# Side-chain swaps in an antibody against an ACT domain protein

The target is an ACT domain-containing protein from fabids.

Target sequence: MNLVKMVLLQVTVKTLKKGFLINVLLEKNSPGMLVSVLEAFEELGLDVLDARVSCEDSFQLEAVGRESHKNDSVDAQVVKQAVLQAIKKED

Starting antibody Fv, with heavy (H:) and light (L:) chains each numbered sequentially: VH: QVQLVQSGAEVKKPGSSVKVSCKASGGIFKKYDYSWVRQAPGQGLEWMGGIFLILGQLNYAQKFQGRVTITADESTSTAYMELSSLRSEDTAVYYCARAELFIFAIVFWGQGTLVTVSS VL: DIQMTQSPSSLSASVGDRVTITCRASQSINNDLNWYQQKPGKAPKLLIYAASSLQSGVPSRFSGSGSGTDFTLTISSLQPEDFATYYCQQTEDELYTFGQGTKVEIK

Predicted starting complex, target first:
Amino acid sequence: MNLVKMVLLQVTVKTLKKGFLINVLLEKNSPGMLVSVLEAFEELGLDVLDARVSCEDSFQLEAVGRESHKNDSVDAQVVKQAVLQAIKKED
Amino acid sequence: QVQLVQSGAEVKKPGSSVKVSCKASGGIFKKYDYSWVRQAPGQGLEWMGGIFLILGQLNYAQKFQGRVTITADESTSTAYMELSSLRSEDTAVYYCARAELFIFAIVFWGQGTLVTVSS
Amino acid sequence: DIQMTQSPSSLSASVGDRVTITCRASQSINNDLNWYQQKPGKAPKLLIYAASSLQSGVPSRFSGSGSGTDFTLTISSLQPEDFATYYCQQTEDELYTFGQGTKVEIK
């Protein structure tokens, strides 16, 4: 029941043939949230090719990402967990 | 305001090729996913293929693999679809279309280009 | 490629009727299903995306439901302007495959 009550967290990562679509929606923004998420992408070796961001009362990020190194084994679940960890760090 | 403006109607002979253009305005051309969809007279919609420019990703429906080539020219904000080895059953209206990326749904359509294949 | 099958191929209904159209995928597509309306001589118009999300500007009498392989478009009270052909489309595998269409005719 914890997540249903007041912070509707949506973190989805859809695998595309040549990259990922990353969608993050948090009911409340916090200072440093965008930086924390972008640092998580950098640590995974993801290039962010395009993004749309809203950092007002809520936090919304829609990003197109791709692995920097073709030999790395980064999948949607790994990306999702990294984003969730970054969000938790700013909590 | 998004606009997709396609090249004009064409009449082609069997065995030839046709190349339809689609000039996009309203937004940054390379940020979007562009599709080609055709509709023969009295028939349903048939997705042919598409290009997602940010990733350089091309997809083709199996039915058209080997006959269709989709390209884009970023300098003119124009997508192209070329269909080769034309047959009479390729007579159709050809649409270019732009998807909204994060909902994966086509929202904007060109006006359509009638291609008639006859001897 | 994923096959999309619509049922029925056509139907006749009266203004005010509840109309349902179904769409079946040959394999699970989760909720990656869209519905379009097309009137003669015009390009298609998006009604529903992600199985059940109503596109901006679309009347609330249109609704979508389903997940996996079986999906439904419902028009709760058919209006004269709803005379059209309706298409489902899957996008799970990035190939944007359409169903064959359902023609709705008003009696």

Every structure and outcome here is a computer prediction, and no binding was measured.

## L:T91V

What happens when CDR-L3 trades a hydroxyl for a methyl group?

Result: Predicted affinity is essentially unchanged, and the start remains the running best. L:Thr91 only grazes target Lys14, while valine makes a backbone hydrogen bond to it, which needs no particular side chain.

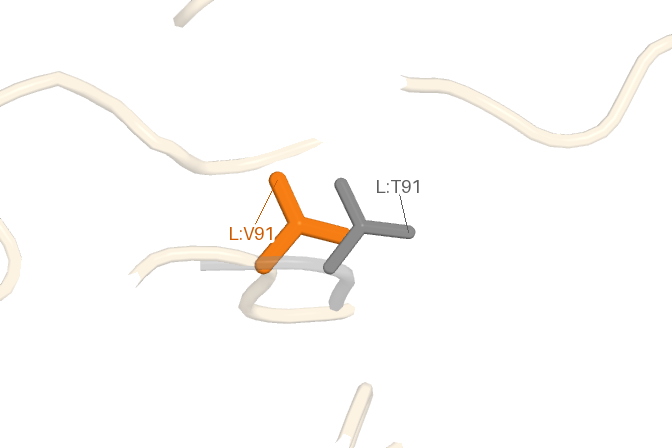
L:T91V in close-up, with old side chains gray, new ones orange and target residues blue, though none is near enough to appear here. Throughout, dashed lines are the polar contacts of just the one model drawn; the description keeps to bonds found in a majority of the models.

## H:I54F and H:L101I

Can CDR-H2 take an aromatic ring while a CDR-H3 leucine becomes isoleucine?

Result: The mutant ranks far worse and is dropped. H:Ile54 had rested against target Leu49 and Val64, with H:Leu101 brushing Leu21 and Val64. No reliable bound structure emerges, so the new contacts are unknown.

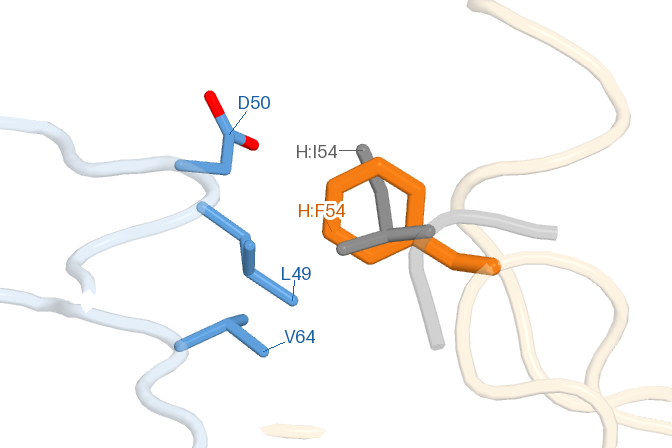
H:I54F beside target Leu49, Asp50 and Val64.

## H:Q57E and L:E92Q

What if CDR-H2 gains a negative charge and CDR-L3 loses one?

Result: This mutant is expected to be a stronger binder and becomes the running best. H:Glu57 keeps glutamine's hydrogen bonds to the backbone of target Lys17 and Lys18, and now packs against both lysines instead of Lys17 alone. An acid plausibly suits this positive loop. L:92 still just skims target Lys14, but neither swap is tested separately.

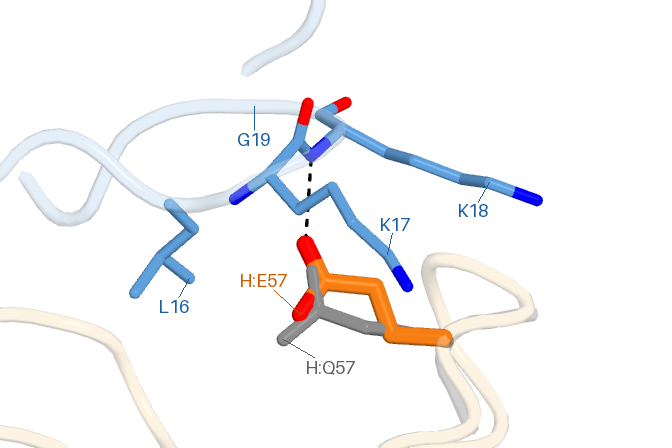
H:Q57E with target Leu16, Lys17, Lys18 and Gly19.

## H:I54F

How does phenylalanine at H:54 fare by itself?

Result: Predicted affinity is much lower, so isoleucine stays. In the running best it contacts target Leu49 and Asp50. The ring keeps both and adds Val64, but L:Glu94 stops packing against target Leu16. The extra bulk may shift how the antibody sits.

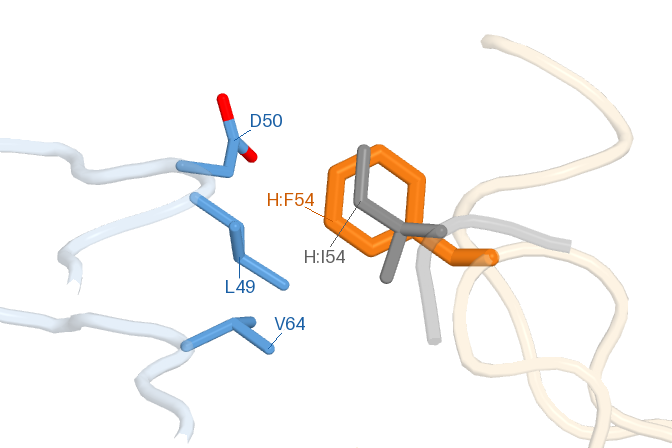
H:I54F near target Leu49, Asp50 and Val64.

## H:L55I, H:L101F and L:T91E

What comes of reshaping two heavy-chain leucines and adding an acid to CDR-L3?

Result: The trio is predicted to diminish binding sharply and is discarded. H:Leu55 had nestled among target Leu16, Lys18, Gly19, Val64 and Arg66, H:Leu101 had grazed Leu21 and Val64, and L:Thr91 had gained a backbone hydrogen bond to Lys14. The mutant cannot be placed reliably, and no single swap can be blamed.

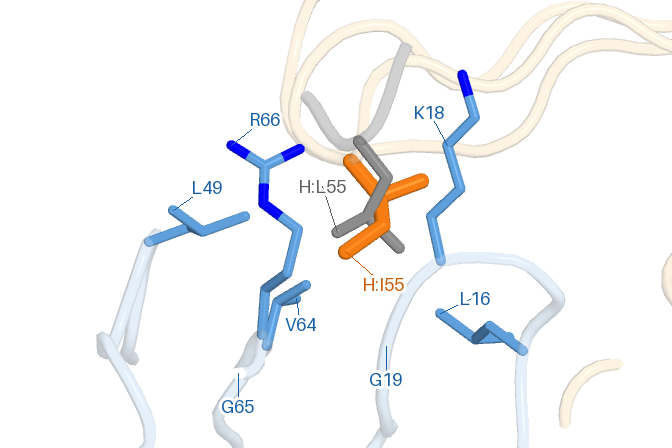
H:L55I amid target Leu16, Lys18, Gly19, Leu49, Val64, Gly65 and Arg66.

## H:I54Y

How about a ring with a hydroxyl at H:54?

Result: Tyrosine is expected to hurt badly and is rejected. Isoleucine lay against target Leu49 and Asp50, whereas this mutant has no dependable docking. Together with phenylalanine, it suggests that aromatic rings fit poorly here.

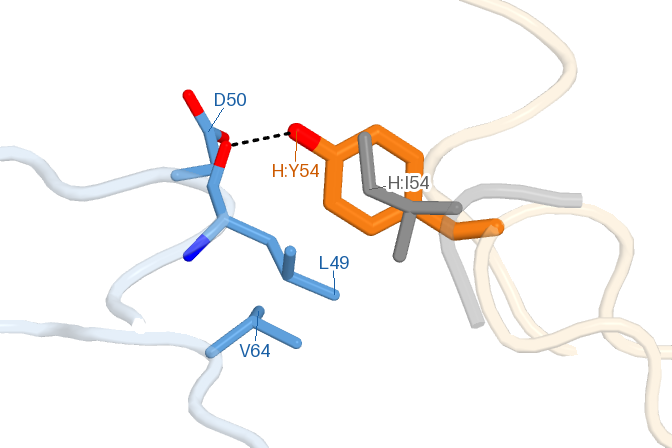
H:I54Y alongside target Leu49, Asp50 and Val64.

## L:Q92F

Does a ring in CDR-L3 make a difference?

Result: The mutant ranks about level, and glutamine stays. Both side chains make only glancing contact with target Lys14, which probably explains the indifference.

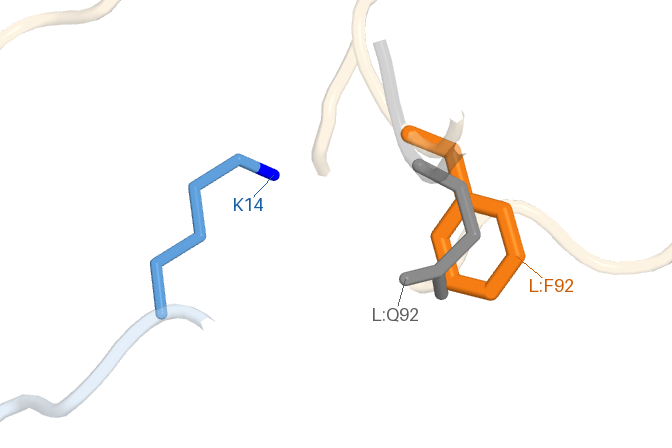
L:Q92F next to target Lys14.

## H:F104L, L:D32E and L:Q92Y

What follows from changing CDR-H3, CDR-L1 and CDR-L3 around target Lys14?

Result: Predicted affinity is higher, making this the running best. H:Leu104 keeps phenylalanine's contacts with target Lys14 and Leu21 but gives up Leu16. L:Glu32, a carbon longer than aspartate, retains the Lys14 salt bridge and adds packing. L:Tyr92 forms a backbone hydrogen bond to Lys14 as L:Thr91 loses its own, and H:Leu101 settles onto target Leu21. A snugger fit around the lysine may be responsible, though the swaps share the credit.

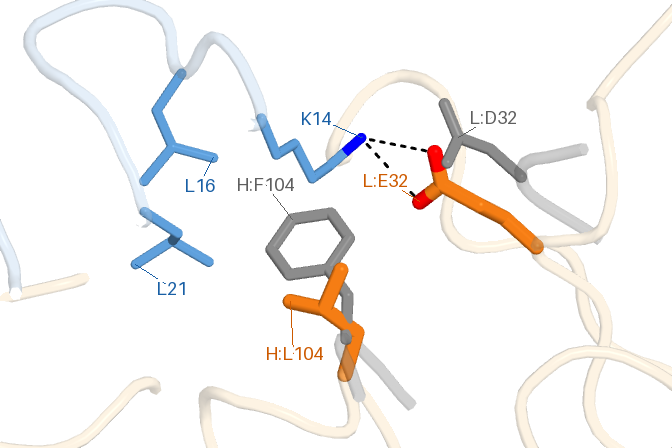
H:F104L and L:D32E with target Lys14, Leu16 and Leu21.

## L:N30G and L:E94D

What does a glycine in CDR-L1 do alongside a shorter acid in CDR-L3?

Result: The pair ranks worse and is set aside. L:30 has no lasting target contact either way. L:Asp94 keeps the hydrogen bond to target Lys17's backbone but packs against Lys17 instead of Leu16. Other contacts appear, including H:Ile54 with target Leu49, so the cause is unclear.

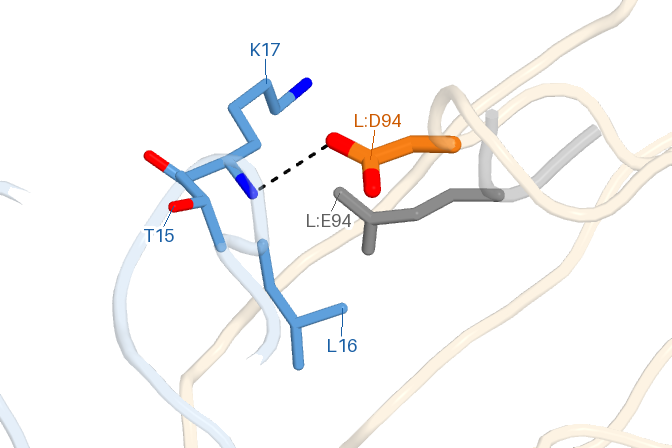
L:E94D beside target Thr15, Leu16 and Lys17.

## H:I54W, H:F102K and L:E32W

Can the interface take two tryptophans and a lysine?

Result: This mutant is expected to be a much weaker binder and goes no further. H:Ile54 had touched target Val64, H:Phe102 had covered Leu21, Glu62 and Ala63, and L:Glu32 had paired with Lys14. No trustworthy complex emerges. Crowding, lost hydrophobic packing and a missing salt bridge could all contribute.

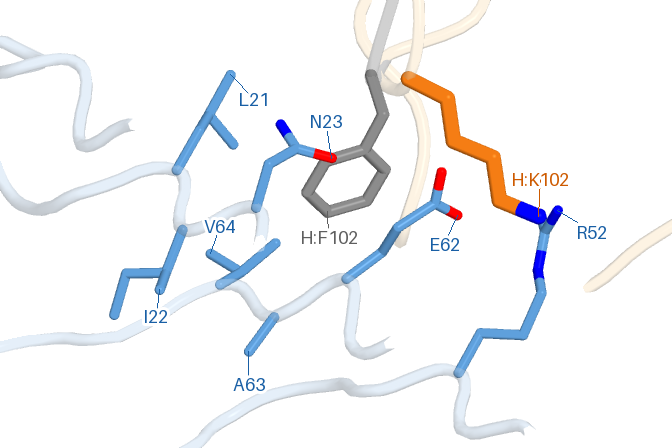
H:F102K overlaid on the running best's pose, near target Leu21, Asn23, Arg52, Glu62, Ala63 and Val64.

## H:F52I

What happens when a CDR-H2 ring gives way to a smaller, branched side chain?

Result: The swap is predicted to boost binding and joins the running best. H:Phe52 lay against target Leu16 and Val64, while isoleucine merely brushes Leu16. In CDR-H3, H:Glu100 gains a salt bridge to target Arg52, and H:Phe102 packs against that arginine. Removing bulk may let the antibody settle differently.

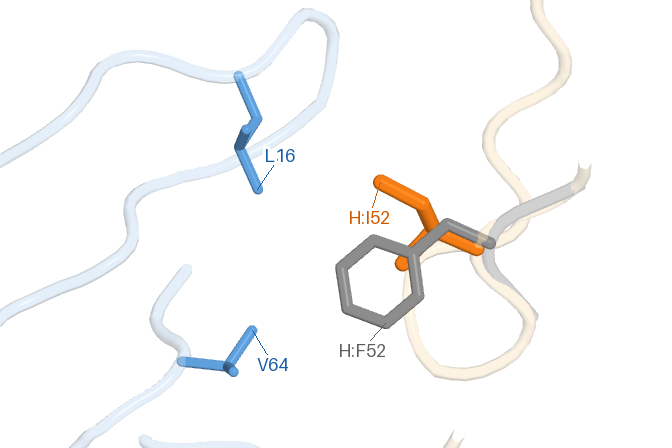
H:F52I with target Leu16 and Val64.

## H:D33G and L:E94D

How does the shorter L:94 acid fare with a glycine in CDR-H1?

Result: The ranking hardly moves, and neither swap is kept. H:33 makes no persistent target contact in either form. L:Asp94 only skims target Leu16 and Lys17, losing glutamate's packing and hydrogen bond, and H:Phe102 leaves target Arg52. H:Ile54 gains target Asp50, but the contacts don't readily explain the tie.

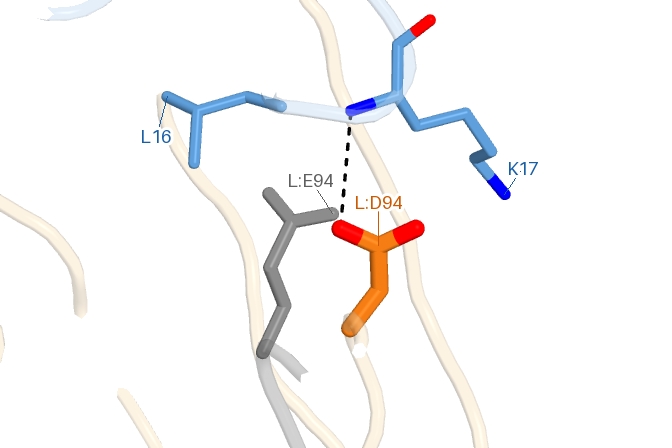
L:E94D near target Leu16 and Lys17.

## H:I54L and H:E57I

What if CDR-H2 takes leucine at one position and loses its acid at another?

Result: Predicted affinity is lower, so both are dropped. H:Leu54 contacts target Asp50 instead of Leu49. H:Ile57 packs against target Leu16, Lys17 and Lys18, but its hydrocarbon side chain cannot replace glutamate's hydrogen bonds. H:Leu55 also loses target Leu16 and Lys18, and H:Phe102 loses Leu21. Either swap could be responsible.

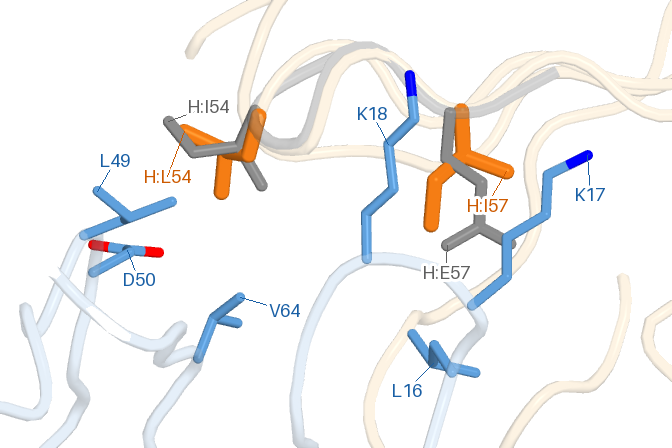
H:E57I and H:I54L with target Leu16, Lys17, Lys18, Leu49, Asp50 and Val64.

## H:L101F

What does a ring at this CDR-H3 position do by itself?

Result: It is expected to hurt, and leucine stays. Phenylalanine extends leucine's contact with target Leu21 to Leu16 and Val64. The added contacts don't explain the drop, though the ring may crowd this hydrophobic patch.

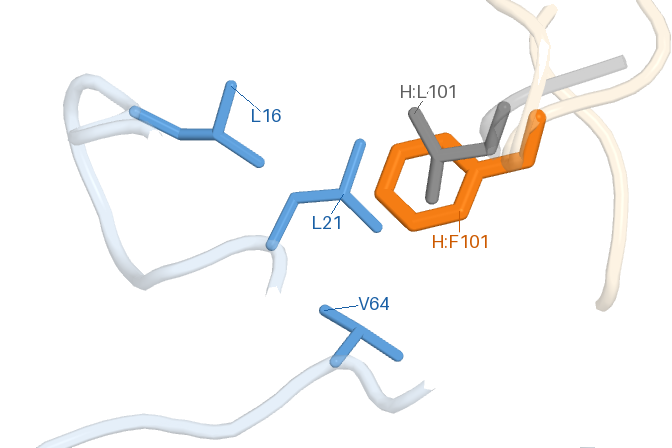
H:L101F among target Leu16, Leu21 and Val64.

## H:G56D and H:L58E

Do two more acids near the target's lysine loop matter?

Result: Predicted binding stays about the same, as does the running best. H:56 and H:58 keep their backbone hydrogen bonds to target Lys18 and Lys17, respectively, and neither acid forms a salt bridge. H:Glu100 and H:Phe102 lose target Arg52 without evident cost, so those contacts may be dispensable.

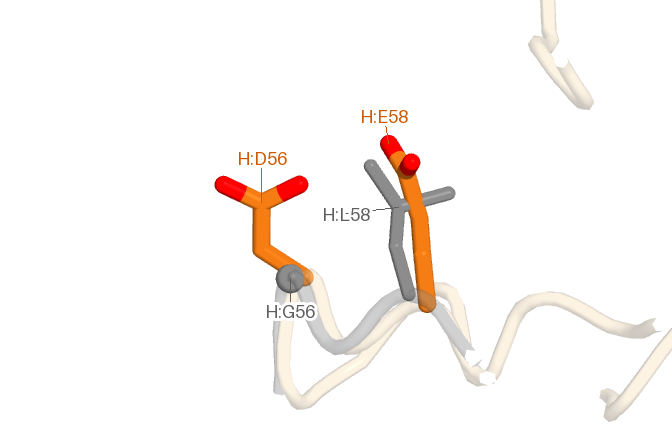
H:G56D and H:L58E, with no target residue near enough to show.

## H:L101S and L:E32D

What about a small polar residue in CDR-H3, with aspartate restored in CDR-L1?

Result: The mutant is expected to be a weaker binder and is discarded. H:Ser101 only grazes target Leu21 and Val64, where leucine packed against Leu21. L:Asp32 keeps the salt bridge to target Lys14 but loses the packing. Either loss could matter, even though H:Phe102 picks up target Asp50 and Ala51.

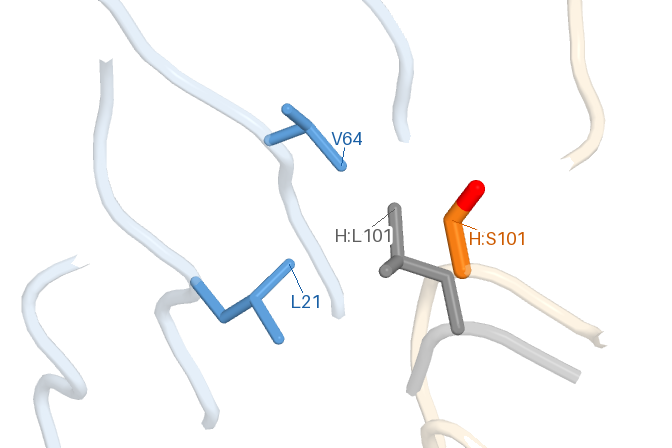
H:L101S beside target Leu21 and Val64.

## H:G56D

What does aspartate at H:56 do alone?

Result: It ranks about the same, and glycine stays. The backbone hydrogen bond to target Lys18 persists, and the new side chain apparently finds no partner.

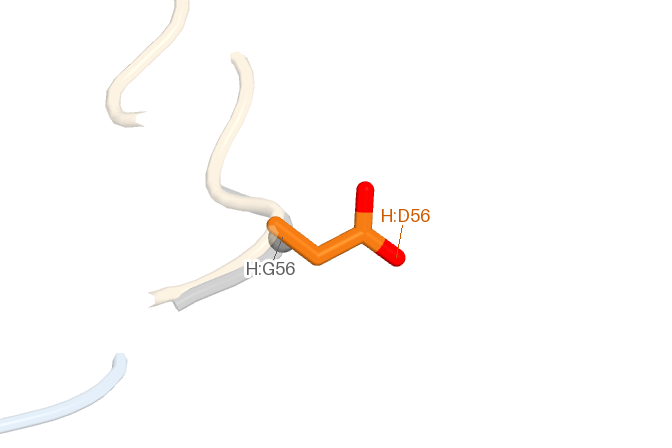
H:G56D, with no target residue within drawing range.

## L:N30G

And how does glycine at L:30 fare alone?

Result: Predicted affinity holds steady, so asparagine is retained. Neither residue has a stable target contact. The earlier drop with L:N30G and L:E94D may therefore reflect L:E94D or the pairing, although the running best has since changed.

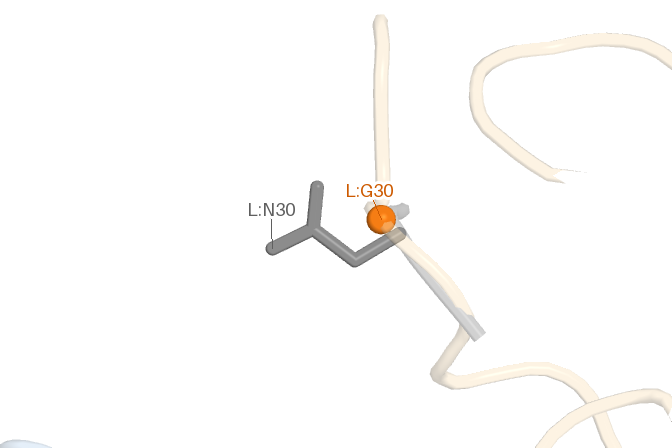
L:N30G, with no target residue close enough to draw.

## What the predictions favor

The overall best carries H:F52I, H:Q57E, H:F104L, L:D32E and L:E92Y, the last by way of glutamine. It ranks far better than the start, and its interface is predicted with moderate confidence.

Final sequences: VH: QVQLVQSGAEVKKPGSSVKVSCKASGGIFKKYDYSWVRQAPGQGLEWMGGIILILGELNYAQKFQGRVTITADESTSTAYMELSSLRSEDTAVYYCARAELFILAIVFWGQGTLVTVSS VL: DIQMTQSPSSLSASVGDRVTITCRASQSINNELNWYQQKPGKAPKLLIYAASSLQSGVPSRFSGSGSGTDFTLTISSLQPEDFATYYCQQTYDELYTFGQGTKVEIK

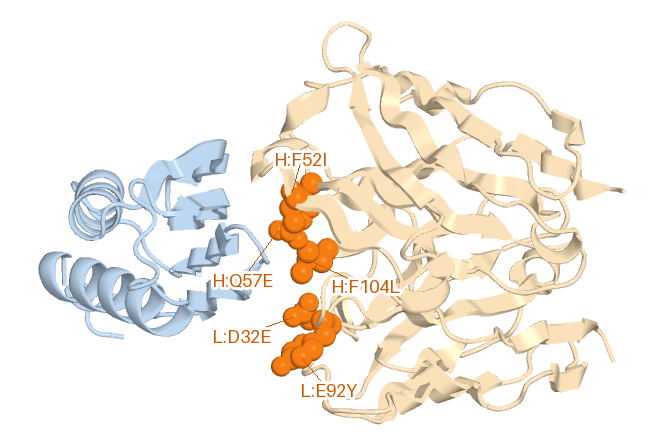
The final complex, with the target pale blue, the antibody pale orange and side chains that differ from the start as orange spheres.

On the target's strands, the predictions favor medium-sized aliphatic side chains: H:Ile54 against Leu49, H:Leu55 against Leu16 and Val64, and H:Leu101 and H:Leu104 against Leu21. Nearby, isoleucine is preferred to phenylalanine at H:52. H:Phe102 supplies a ring spanning target Leu21, Arg52 and Glu62 to Val64.

Around that patch, the favored design matches charges and hydrogen bonds. L:Glu32 pairs with target Lys14, H:Lys31 with Asp50 and, less consistently, H:Glu100 with Arg52. H:Glu57, H:Asn59 and L:Glu94 hydrogen-bond to the target's Lys17–Lys18 loop. H:56, H:58 and L:92 form backbone hydrogen bonds and tolerate the side chains tried.

The predictions argue most clearly against aromatic rings at H:54 and phenylalanine at H:101. With less certainty, since these swaps came in groups, they discourage serine at H:101 and removing the acids at H:57 or L:32. Extra contacts alone are a poor guide to predicted affinity on this target.